# Nanobody replacements against an ABM domain: a variant-by-variant reading

The chemical problem here is a mixed surface. Greasy leucine and phenylalanine side chains sit among acidic and basic residues, so a binder must bury the former while pairing charges with the latter. The target is an ABM domain-containing protein from Enterobacterales (the sequence may be one domain of it), and the binder is a nanobody. All structures and binding effects described here are computer predictions; nothing was measured.

Target sequence: MSDKPILIIASMIAKPGKGDELYEVLQRCVPPSRLEQGNVHYDLYRSVENSDSFLFHETWKNAAAVDLHEAQPHFLTLLKEAGPLLAEAPLINKI

Starting design: DVQLVESGGGLVQPGGSLRLSCAASESILSGKVWAWYRQGPGEQRELVAVISSDGRTVYADSVKGRFTISRDNAKNMVYLLMSNLRPEDTAVYYCNRGWEEPWGQGTQVTVSS

This is the structural model for those sequences.
Amino acid sequence: MSDKPILIIASMIAKPGKGDELYEVLQRCVPPSRLEQGNVHYDLYRSVENSDSFLFHETWKNAAAVDLHEAQPHFLTLLKEAGPLLAEAPLINKI
Amino acid sequence: DVQLVESGGGLVQPGGSLRLSCAASESILSGKVWAWYRQGPGEQRELVAVISSDGRTVYADSVKGRFTISRDNAKNMVYLLMSNLRPEDTAVYYCNRGWEEPWGQGTQVTVSS
């Protein structure tokens, strides 16, 4: 297992007209994620040209930190609440 | 590559029960979240249940109290126990690791009187 930092770029597109609702769901995950010991940064972006389009830009200390993040209540709540608002499956790249 | 095989679906009467299984070709012990999704006719896939690497669970409101997700890390399996089934639970059920490709073929659940 690599002990090197993991960069995650996660792109999400809301259903038409659901952009503000998706924003509220996504932004609630930001503060608790930044408090995780393994988090280097956790940033949410919203496209200026398409207000339904969002991107998470995250770096985690290692793969174990990502695994712990995915076990947190704030992550599980994000999965539950964001899913119905998405137009399509998120595009997730881990670098 | 992860290969996913869902099984356990079938035809059942309202109020009945089914246990779905998901076999993954790679170790679930990698600490990953696993989930069950379902897709009804003409609908998009929707989240049904999630289980974290340490066993925490979250359910869609429509199934809470009736469905139970579980995992057996030693056997590399994820399960969905469905109880008190209703016609609106009719769908193809998929297991997946947080929306990642590829998806399996799914297993059909049909609840009909």

Numbering is sequential along each chain, not an antibody scheme. In the starting model, binder Lys32 (CDR1) formed a salt bridge with target Asp67, though near the like-charged Lys94. Binder Val50, Ser52 and Val58 (CDR2) lay against target Leu76, while the Arg56 side chain hydrogen-bonded to the backbone of target Ala71. Framework Asp61 paired with target Lys80, and Trp99 (CDR3) rested on target Ala89 and Pro90. Each variant below was built on the best design so far, the incumbent.

## 1. Ser30Arg + Ser52Phe + Tyr59Asp

This variant, with one replacement in CDR1 and two in CDR2, ranked lower than the starting design, which remained the incumbent. Ser52 had sat against target Ala71 and Leu76, Tyr59 had only grazed Lys80, and Ser30 had no lasting contact. The model gave no trustworthy placement for the variant, so its new contacts can't be read. One possible reason is that Phe was too bulky for the small space Ser52 filled.

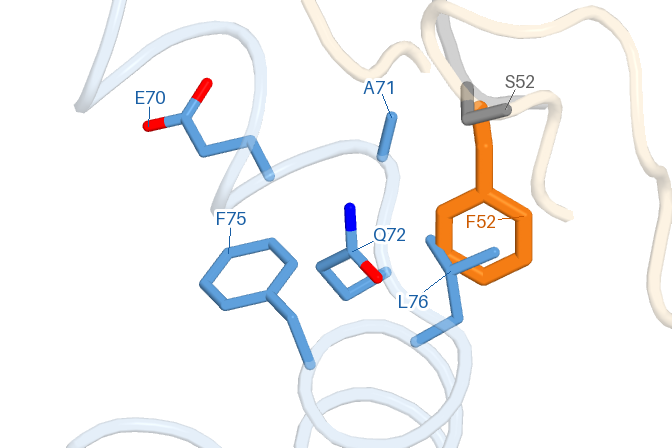
Ser52Phe laid onto the earlier design's pose, with the old side chain in gray, the new one in orange and target residues, including Ala71 and Leu76, in blue. In every panel, a dashed line is a polar contact in that particular model; the text goes by what most predictions agree on, which may be fewer bonds.

## 2. Gly98Pro

With this single CDR3 replacement, predicted affinity was far higher, and the variant became the incumbent. Gly98 had made only marginal contact with target Ile92. Pro98 lay against target Leu79, and neighboring Trp99 gained contacts with Met12 and Ile92. Proline probably helped by offering a nonpolar surface that glycine lacks.

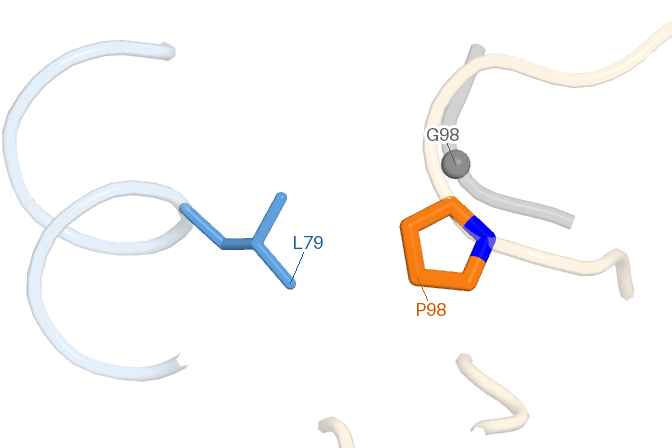
Gly98Pro beside target Leu79.

## 3. Val33Ala + Trp34Ile + Asp54Asn

The trio outperformed the incumbent in silico by a plain margin and replaced it. In CDR1, Val33 had sat against target Glu70, and Ala33 only skimmed it; residue 34 had no steady target contact before or after. In CDR2, residue 54 stayed at the edge of Ala71. Elsewhere, Leu47 gained contact with Lys80 and Val50 with Leu79, while Arg56 lost Leu76. The contacts don't show which replacement mattered.

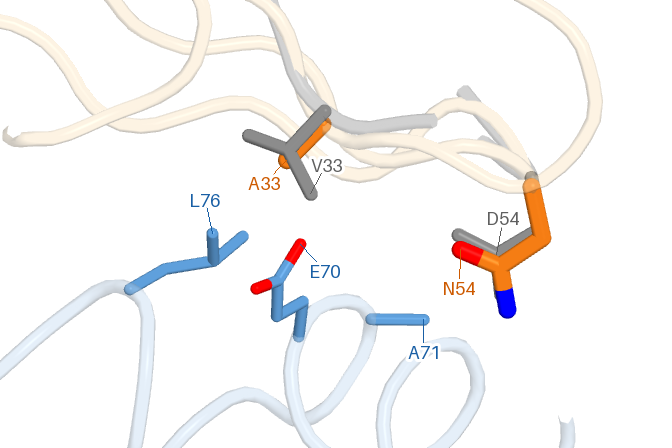
Val33Ala and Asp54Asn near target Glu70, Ala71 and Leu76.

## 4. Gly31His + Val58Met + Pro98Ser

This combination is expected to be a much weaker binder, so the incumbent stood. His31 (CDR1) stayed marginal to target Asp67, as Gly31 had been. Met58 (CDR2) kept Leu76 and Lys80 and added Thr77. In CDR3, Pro98 had touched both Phe75 and Leu79, but Ser98 kept only Leu79, and Trp99 lost Met12. Serine's smaller, polar side chain may suit that greasy patch poorly, though the three changes weren't separated.

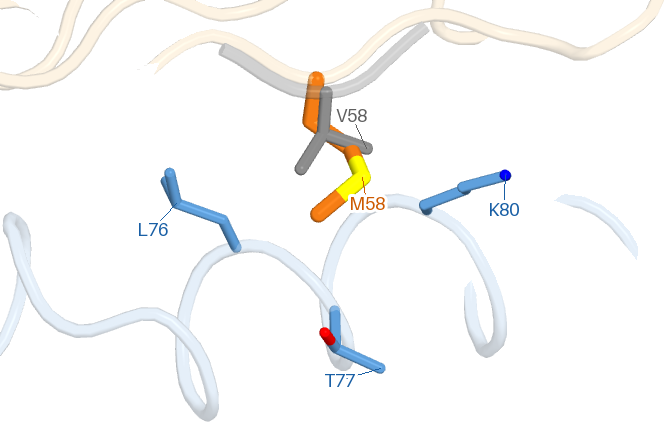
Val58Met near target Leu76, Thr77 and Lys80.

## 5. Gly31Tyr + Lys32Asp + Trp99Ile

Predicted affinity was far lower, and the incumbent was kept. Lys32 had paired with target Asp67, and Trp99 had covered Met12, Leu78, Leu79, Pro90 and Ile92; Gly31 had been peripheral. The variant had no reliable modeled pose. Lys32Asp would set an acid where a base had faced Asp67, a plausible source of repulsion, but the share due to each replacement is unknown.

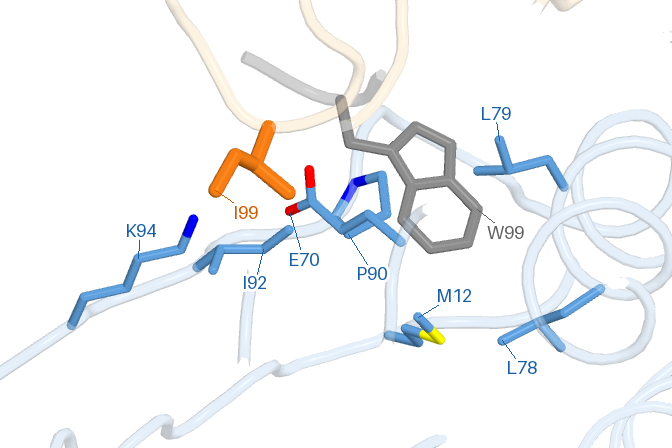
Trp99Ile laid onto the earlier design's pose, near target Met12, Leu78, Leu79, Pro90 and Ile92.

## 6. Val50Ser + Tyr59Ile + Glu100Ile

In silico, this variant underperformed the incumbent by a wide margin and was dropped. Val50 (CDR2) had lain against target Leu76 and Leu79, Tyr59 had been marginal to Lys80, and Glu100 (CDR3) had formed a salt bridge with Lys94. No dependable pose emerged. Val50Ser swaps a nonpolar side chain for a polar one beside two leucines, and Glu100Ile removes a charge; either may have contributed.

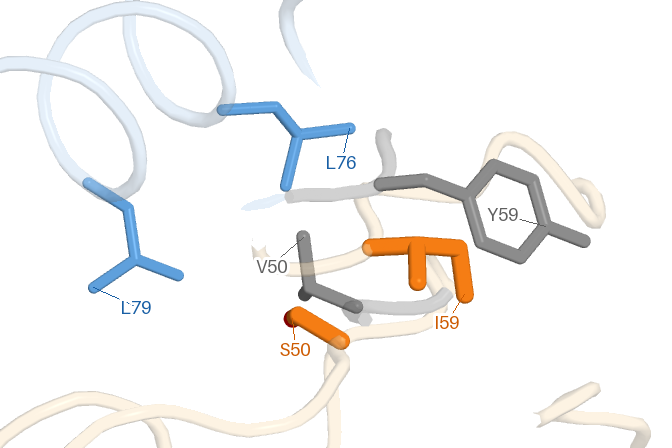
Val50Ser and Tyr59Ile near target Leu76 and Leu79.

## 7. Lys32Thr + Ser52Asp + Ser53Asp

This one ranked far lower, leaving the incumbent in place. Lys32 had paired with target Asp67, Ser52 had sat against Ala71 and Leu76, and Ser53 had lightly met Ala71. The new arrangement couldn't be modeled with confidence. Removing a positive charge and adding two negative ones probably fits badly near acidic Asp67 and Glu70.

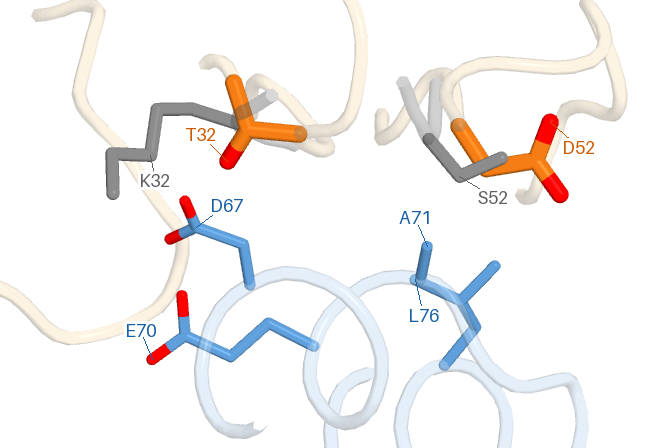
Ser52Asp and Lys32Thr near target Asp67, Glu70, Ala71 and Leu76.

## 8. Ala33Val + Ser52Asp + Arg56Asn

The variant is expected to bind much more weakly, and the incumbent held. Val33 lay against target Glu70 and Ala71, and Asp52 kept the Ala71 and Leu76 contacts of Ser52. Arg56 had hydrogen-bonded through its side chain to the backbone of Ala71 and touched Pro73; Asn56 held no steady contact. Asparagine's shorter side chain may explain that loss. Val50 also lost Leu76 and Leu47 lost Lys80, despite a new salt bridge from Arg97 to Glu70.

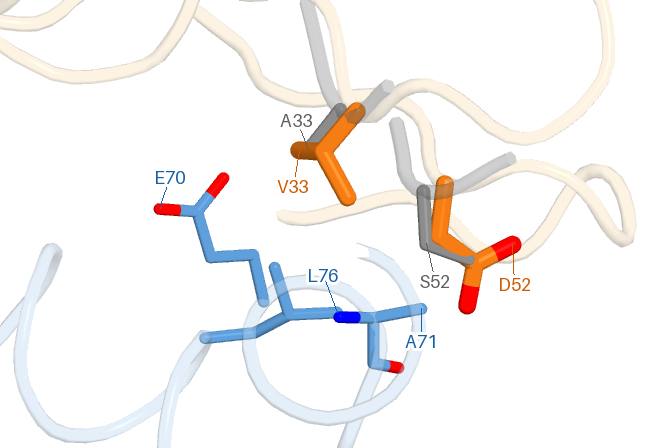
Ser52Asp and Ala33Val near target Glu70, Ala71 and Leu76.

## 9. Gly31Ile + Ser52Thr + Tyr59Leu

Predicted affinity fell far below that of the incumbent, which was retained. Gly31 had been marginal to target Asp67 and Tyr59 to Lys80, while Ser52 had rested on Ala71 and Leu76. Without a credible pose for the variant, the contacts don't explain the size of the drop, particularly as Ser52Thr is a mild change.

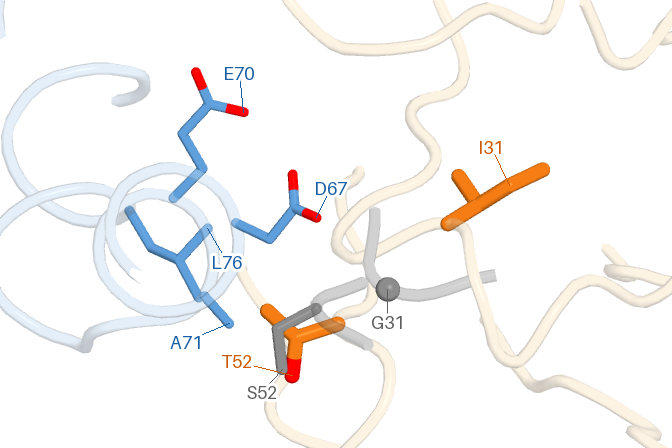
Ser52Thr and Gly31Ile near target Asp67, Glu70, Ala71 and Leu76.

## 10. Glu100Arg

This lone CDR3 replacement ranked level with the incumbent and wasn't carried forward. Glu100 had formed a salt bridge with target Lys94. Arg100 paired with Glu70 instead, but sat near the like-charged Lys94, and Arg97 also gained a salt bridge with Glu70. The likely reading is a trade: one charge pair lost, others gained, with some new repulsion.

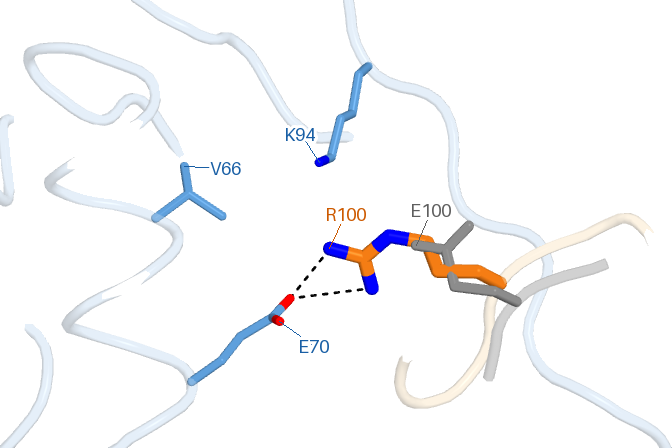
Glu100Arg near target Val66, Glu70 and Lys94.

## 11. Pro98Gly

Restoring the original glycine made the variant a much weaker predicted binder, so Pro98 stayed in the incumbent. Pro98 had lain against target Phe75 and Leu79, whereas Gly98 had no lasting contact. Val50 also lost Leu79, and Trp99 lost Met12. As the only change, it ties the drop to this position, probably because glycine has no side chain to cover the greasy patch.

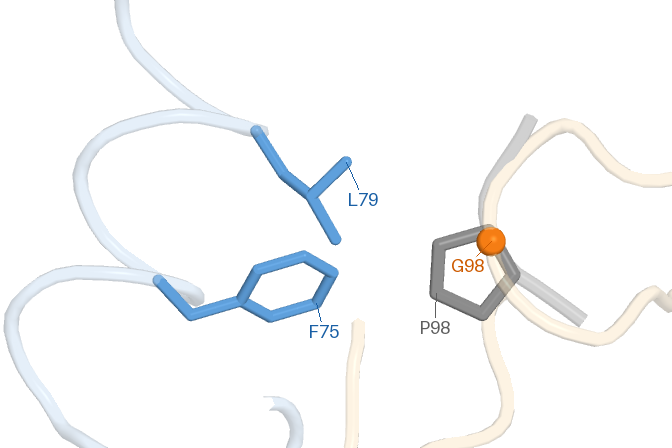
Pro98Gly near target Phe75 and Leu79.

## 12. Gly31Gln

Predicted affinity was essentially unchanged, and the incumbent was kept. In CDR1, Gly31 had been marginal to target Asp67; Gln31 was equally marginal to Asp67 and Met1. Arg56 gained Leu76 while Leu47 lost Lys80. An uncharged polar side chain at this edge probably has little to gain or lose.

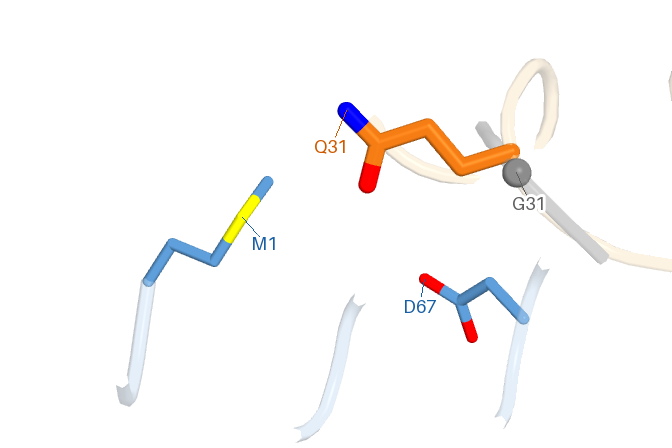
Gly31Gln near target Met1 and Asp67.

## 13. Gly31Asn + Lys32Leu + Ser52Val

This set underperformed by a large margin in silico, and the incumbent remained. Val52 kept the contacts of Ser52 with target Ala71 and Leu76, and Asn31 stayed peripheral. Lys32, however, had formed a salt bridge with Asp67, and Leu32 only skimmed that residue. An uncharged leucine can't replace that pairing, which may be part of the cause. Arg97 gained salt bridges with Asp67 and Glu70, yet the ranking still fell.

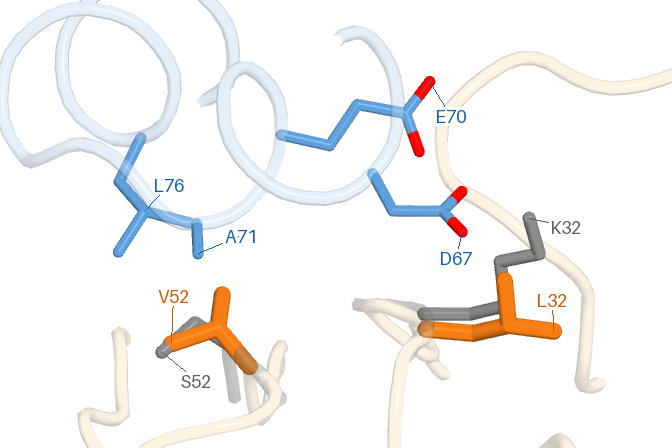
Ser52Val and Lys32Leu near target Asp67, Glu70, Ala71 and Leu76.

## 14. Arg56Val

On its own, this CDR2 replacement gave a plainly lower predicted affinity, so Arg56 was retained. The Arg56 side chain had hydrogen-bonded to the backbone of target Ala71 and sat against Pro73. Val56 met Leu76 instead, and Val50 lost Leu79. Valine's nonpolar side chain can't make the hydrogen bond, which probably outweighed its new greasy contact.

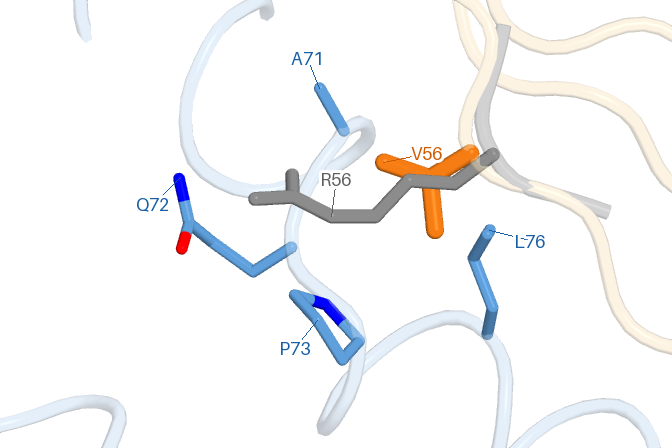
Arg56Val near target Ala71, Gln72, Pro73 and Leu76.

## 15. Val50Ile + Tyr59His + Glu100Asp

The variant ranked far lower and the incumbent stayed. Ile50 kept target Leu79 but lost Leu76. The backbone of His59 hydrogen-bonded to Lys80, a gain over Tyr59's marginal contact. Asp100 held no steady contact where Glu100 had paired with Lys94, perhaps because its side chain is shorter. Gln44 also lost its hydrogen bond to the backbone of Ala87. Blame can't be divided among the three.

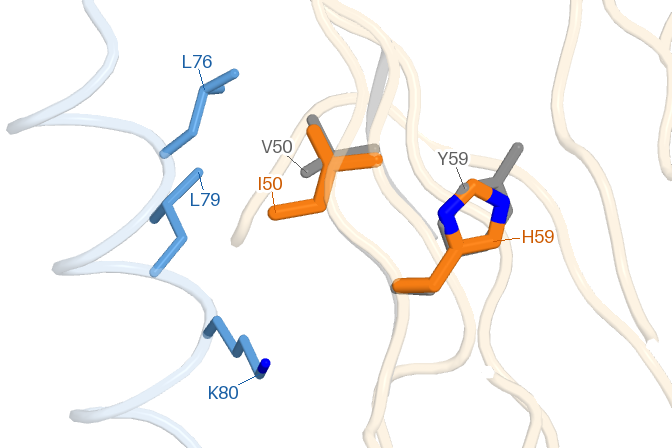
Val50Ile and Tyr59His near target Leu76, Leu79 and Lys80.

## 16. Lys32Ser + Ala33Lys + Tyr59Leu

Here too the variant is expected to be a far weaker binder, and the incumbent was unchanged. Lys32 had paired with target Asp67, Ala33 had skimmed Glu70, and Tyr59 had been marginal to Lys80. No pose was reliable enough to interpret. Moving the positive charge from residue 32 to 33 may not have preserved the pairing with Asp67.

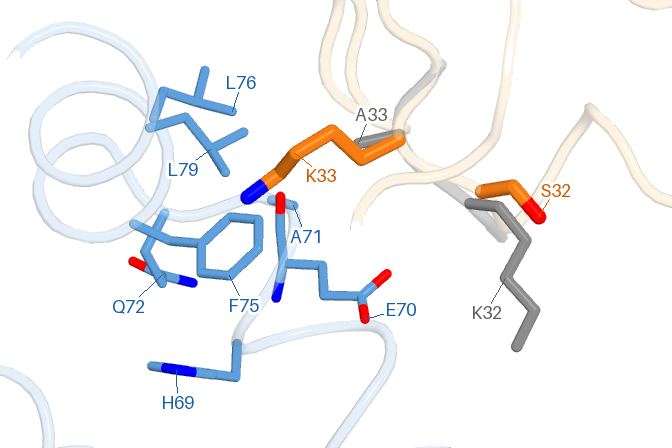
Ala33Lys and Lys32Ser laid onto the earlier design's pose, near target Glu70, Ala71 and Leu76.

## 17. Lys32Tyr + Ser53Phe + Trp99His

Predicted affinity dropped steeply, and the incumbent survived. Lys32 had paired with target Asp67, Ser53 had been marginal to Ala71, and Trp99 had spanned Met12, Leu78, Leu79, Pro90 and Ile92. The variant's placement was too uncertain to read. Histidine is aromatic but smaller and more polar than tryptophan, so it may cover this greasy area less well.

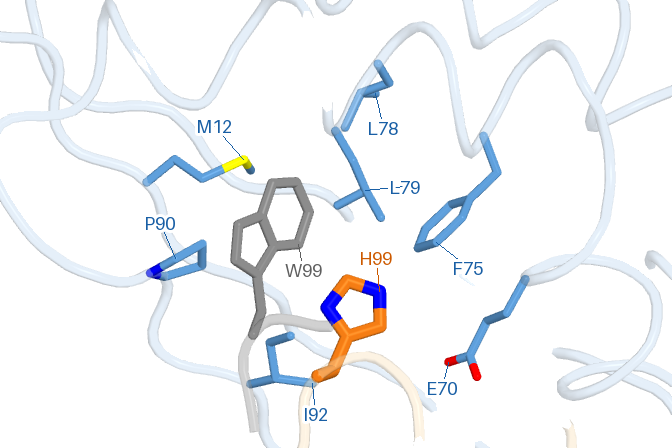
Trp99His near target Met12, Phe75, Leu78, Leu79, Pro90 and Ile92.

## 18. Ile28Ser + Gly55Leu + Glu100Arg

Together these replacements outperformed the incumbent in silico by a plain margin and became the new one. Neither residue 28 (CDR1) nor 55 (CDR2) had steady target contact, before or after. Arg100 formed a salt bridge with target Glu70 while remaining near like-charged Lys94. Arg97 gained a salt bridge with Asp67, Ala33 settled against Glu70, and Arg56 met Leu76. Since Glu100Arg alone had made no difference, the gain may depend on the other replacements or on the combination; the contacts don't settle which.

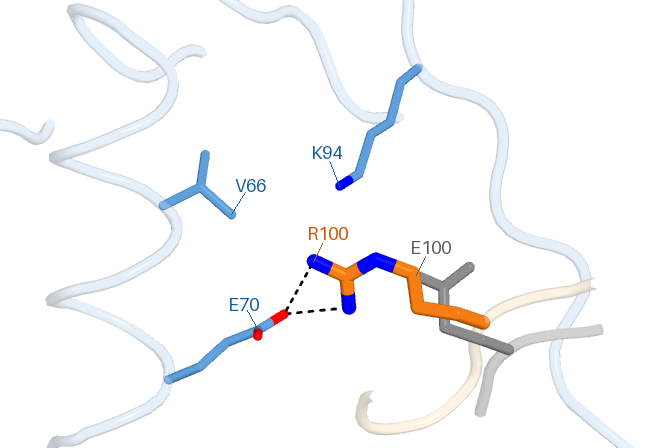
Glu100Arg near target Val66, Glu70 and Lys94.

## 19. Ser53Gln + Trp99Val + Arg100Tyr

This variant ranked far below the incumbent, which was kept. Gln53 gained contact with target Ala71. Trp99 had covered Met12, Leu78, Leu79 and Pro90, but Val99 reached only Phe75. Tyr100 lay against Lys94, giving up the salt bridge between Arg100 and Glu70. The smaller valine and the lost charge are both plausible causes, and they weren't tested apart.

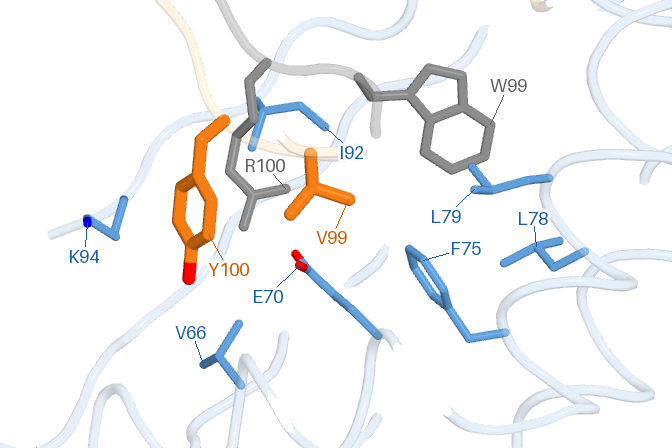
Trp99Val and Arg100Tyr near target Glu70, Phe75, Leu78, Leu79 and Lys94.

## The best design and what this target wants

The best design is the incumbent set by variant 18, predicted to bind far more strongly than the start. It carries Ile28Ser, Val33Ala, Trp34Ile, Asp54Asn, Gly55Leu, Gly98Pro and Glu100Arg.

Final design: DVQLVESGGGLVQPGGSLRLSCAASESSLSGKAIAWYRQGPGEQRELVAVISSNLRTVYADSVKGRFTISRDNAKNMVYLLMSNLRPEDTAVYYCNRPWREPWGQGTQVTVSS

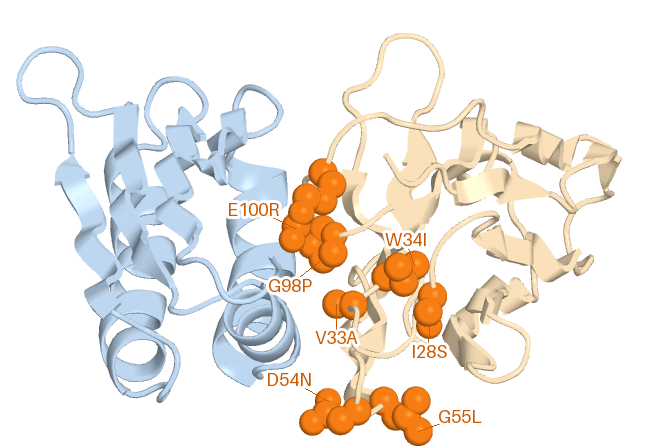
The whole final complex, with the target in pale blue, the binder in pale orange and the side chains that differ from the start as orange spheres.

The clearest preference is for proline at binder position 98, against target Phe75 and Leu79: adding it helped greatly, and reverting it alone hurt greatly. Next is Arg56, whose side chain hydrogen-bonds to the backbone of Ala71; valine alone was plainly worse, and asparagine appeared in a losing combination.

Other preferences are less certain because the replacements came in groups. The predictions favor a broad aromatic Trp99 over target Met12, Leu78, Leu79 and Pro90, since variants with isoleucine, histidine or valine there all fell far behind. They favor a positively charged Lys32 opposite Asp67, as every variant without it lost heavily. Val50, beside Leu76 and Leu79, and small Ser52, beside Ala71, also look best left alone, although Ser52's substitutes sometimes kept its contacts.

Position 100 is more tolerant: glutamate facing Lys94 and arginine facing Glu70 ranked level when swapped alone, while isoleucine, aspartate and tyrosine appeared only in losing groups. Position 31 accepted glutamine without gain. Leu47 and Asp61, which meet Lys80, were never replaced, so their importance is untested.

Overall, the predictions favor nonpolar cover over the leucines and Phe75, and positive charge toward Asp67 and Glu70. They advise against exposing the greasy patch at position 98 or giving up Arg56's hydrogen bond, and suggest caution about adding acids near Asp67 and Glu70. New contacts alone are a poor guide, since several variants gained some and still ranked far lower.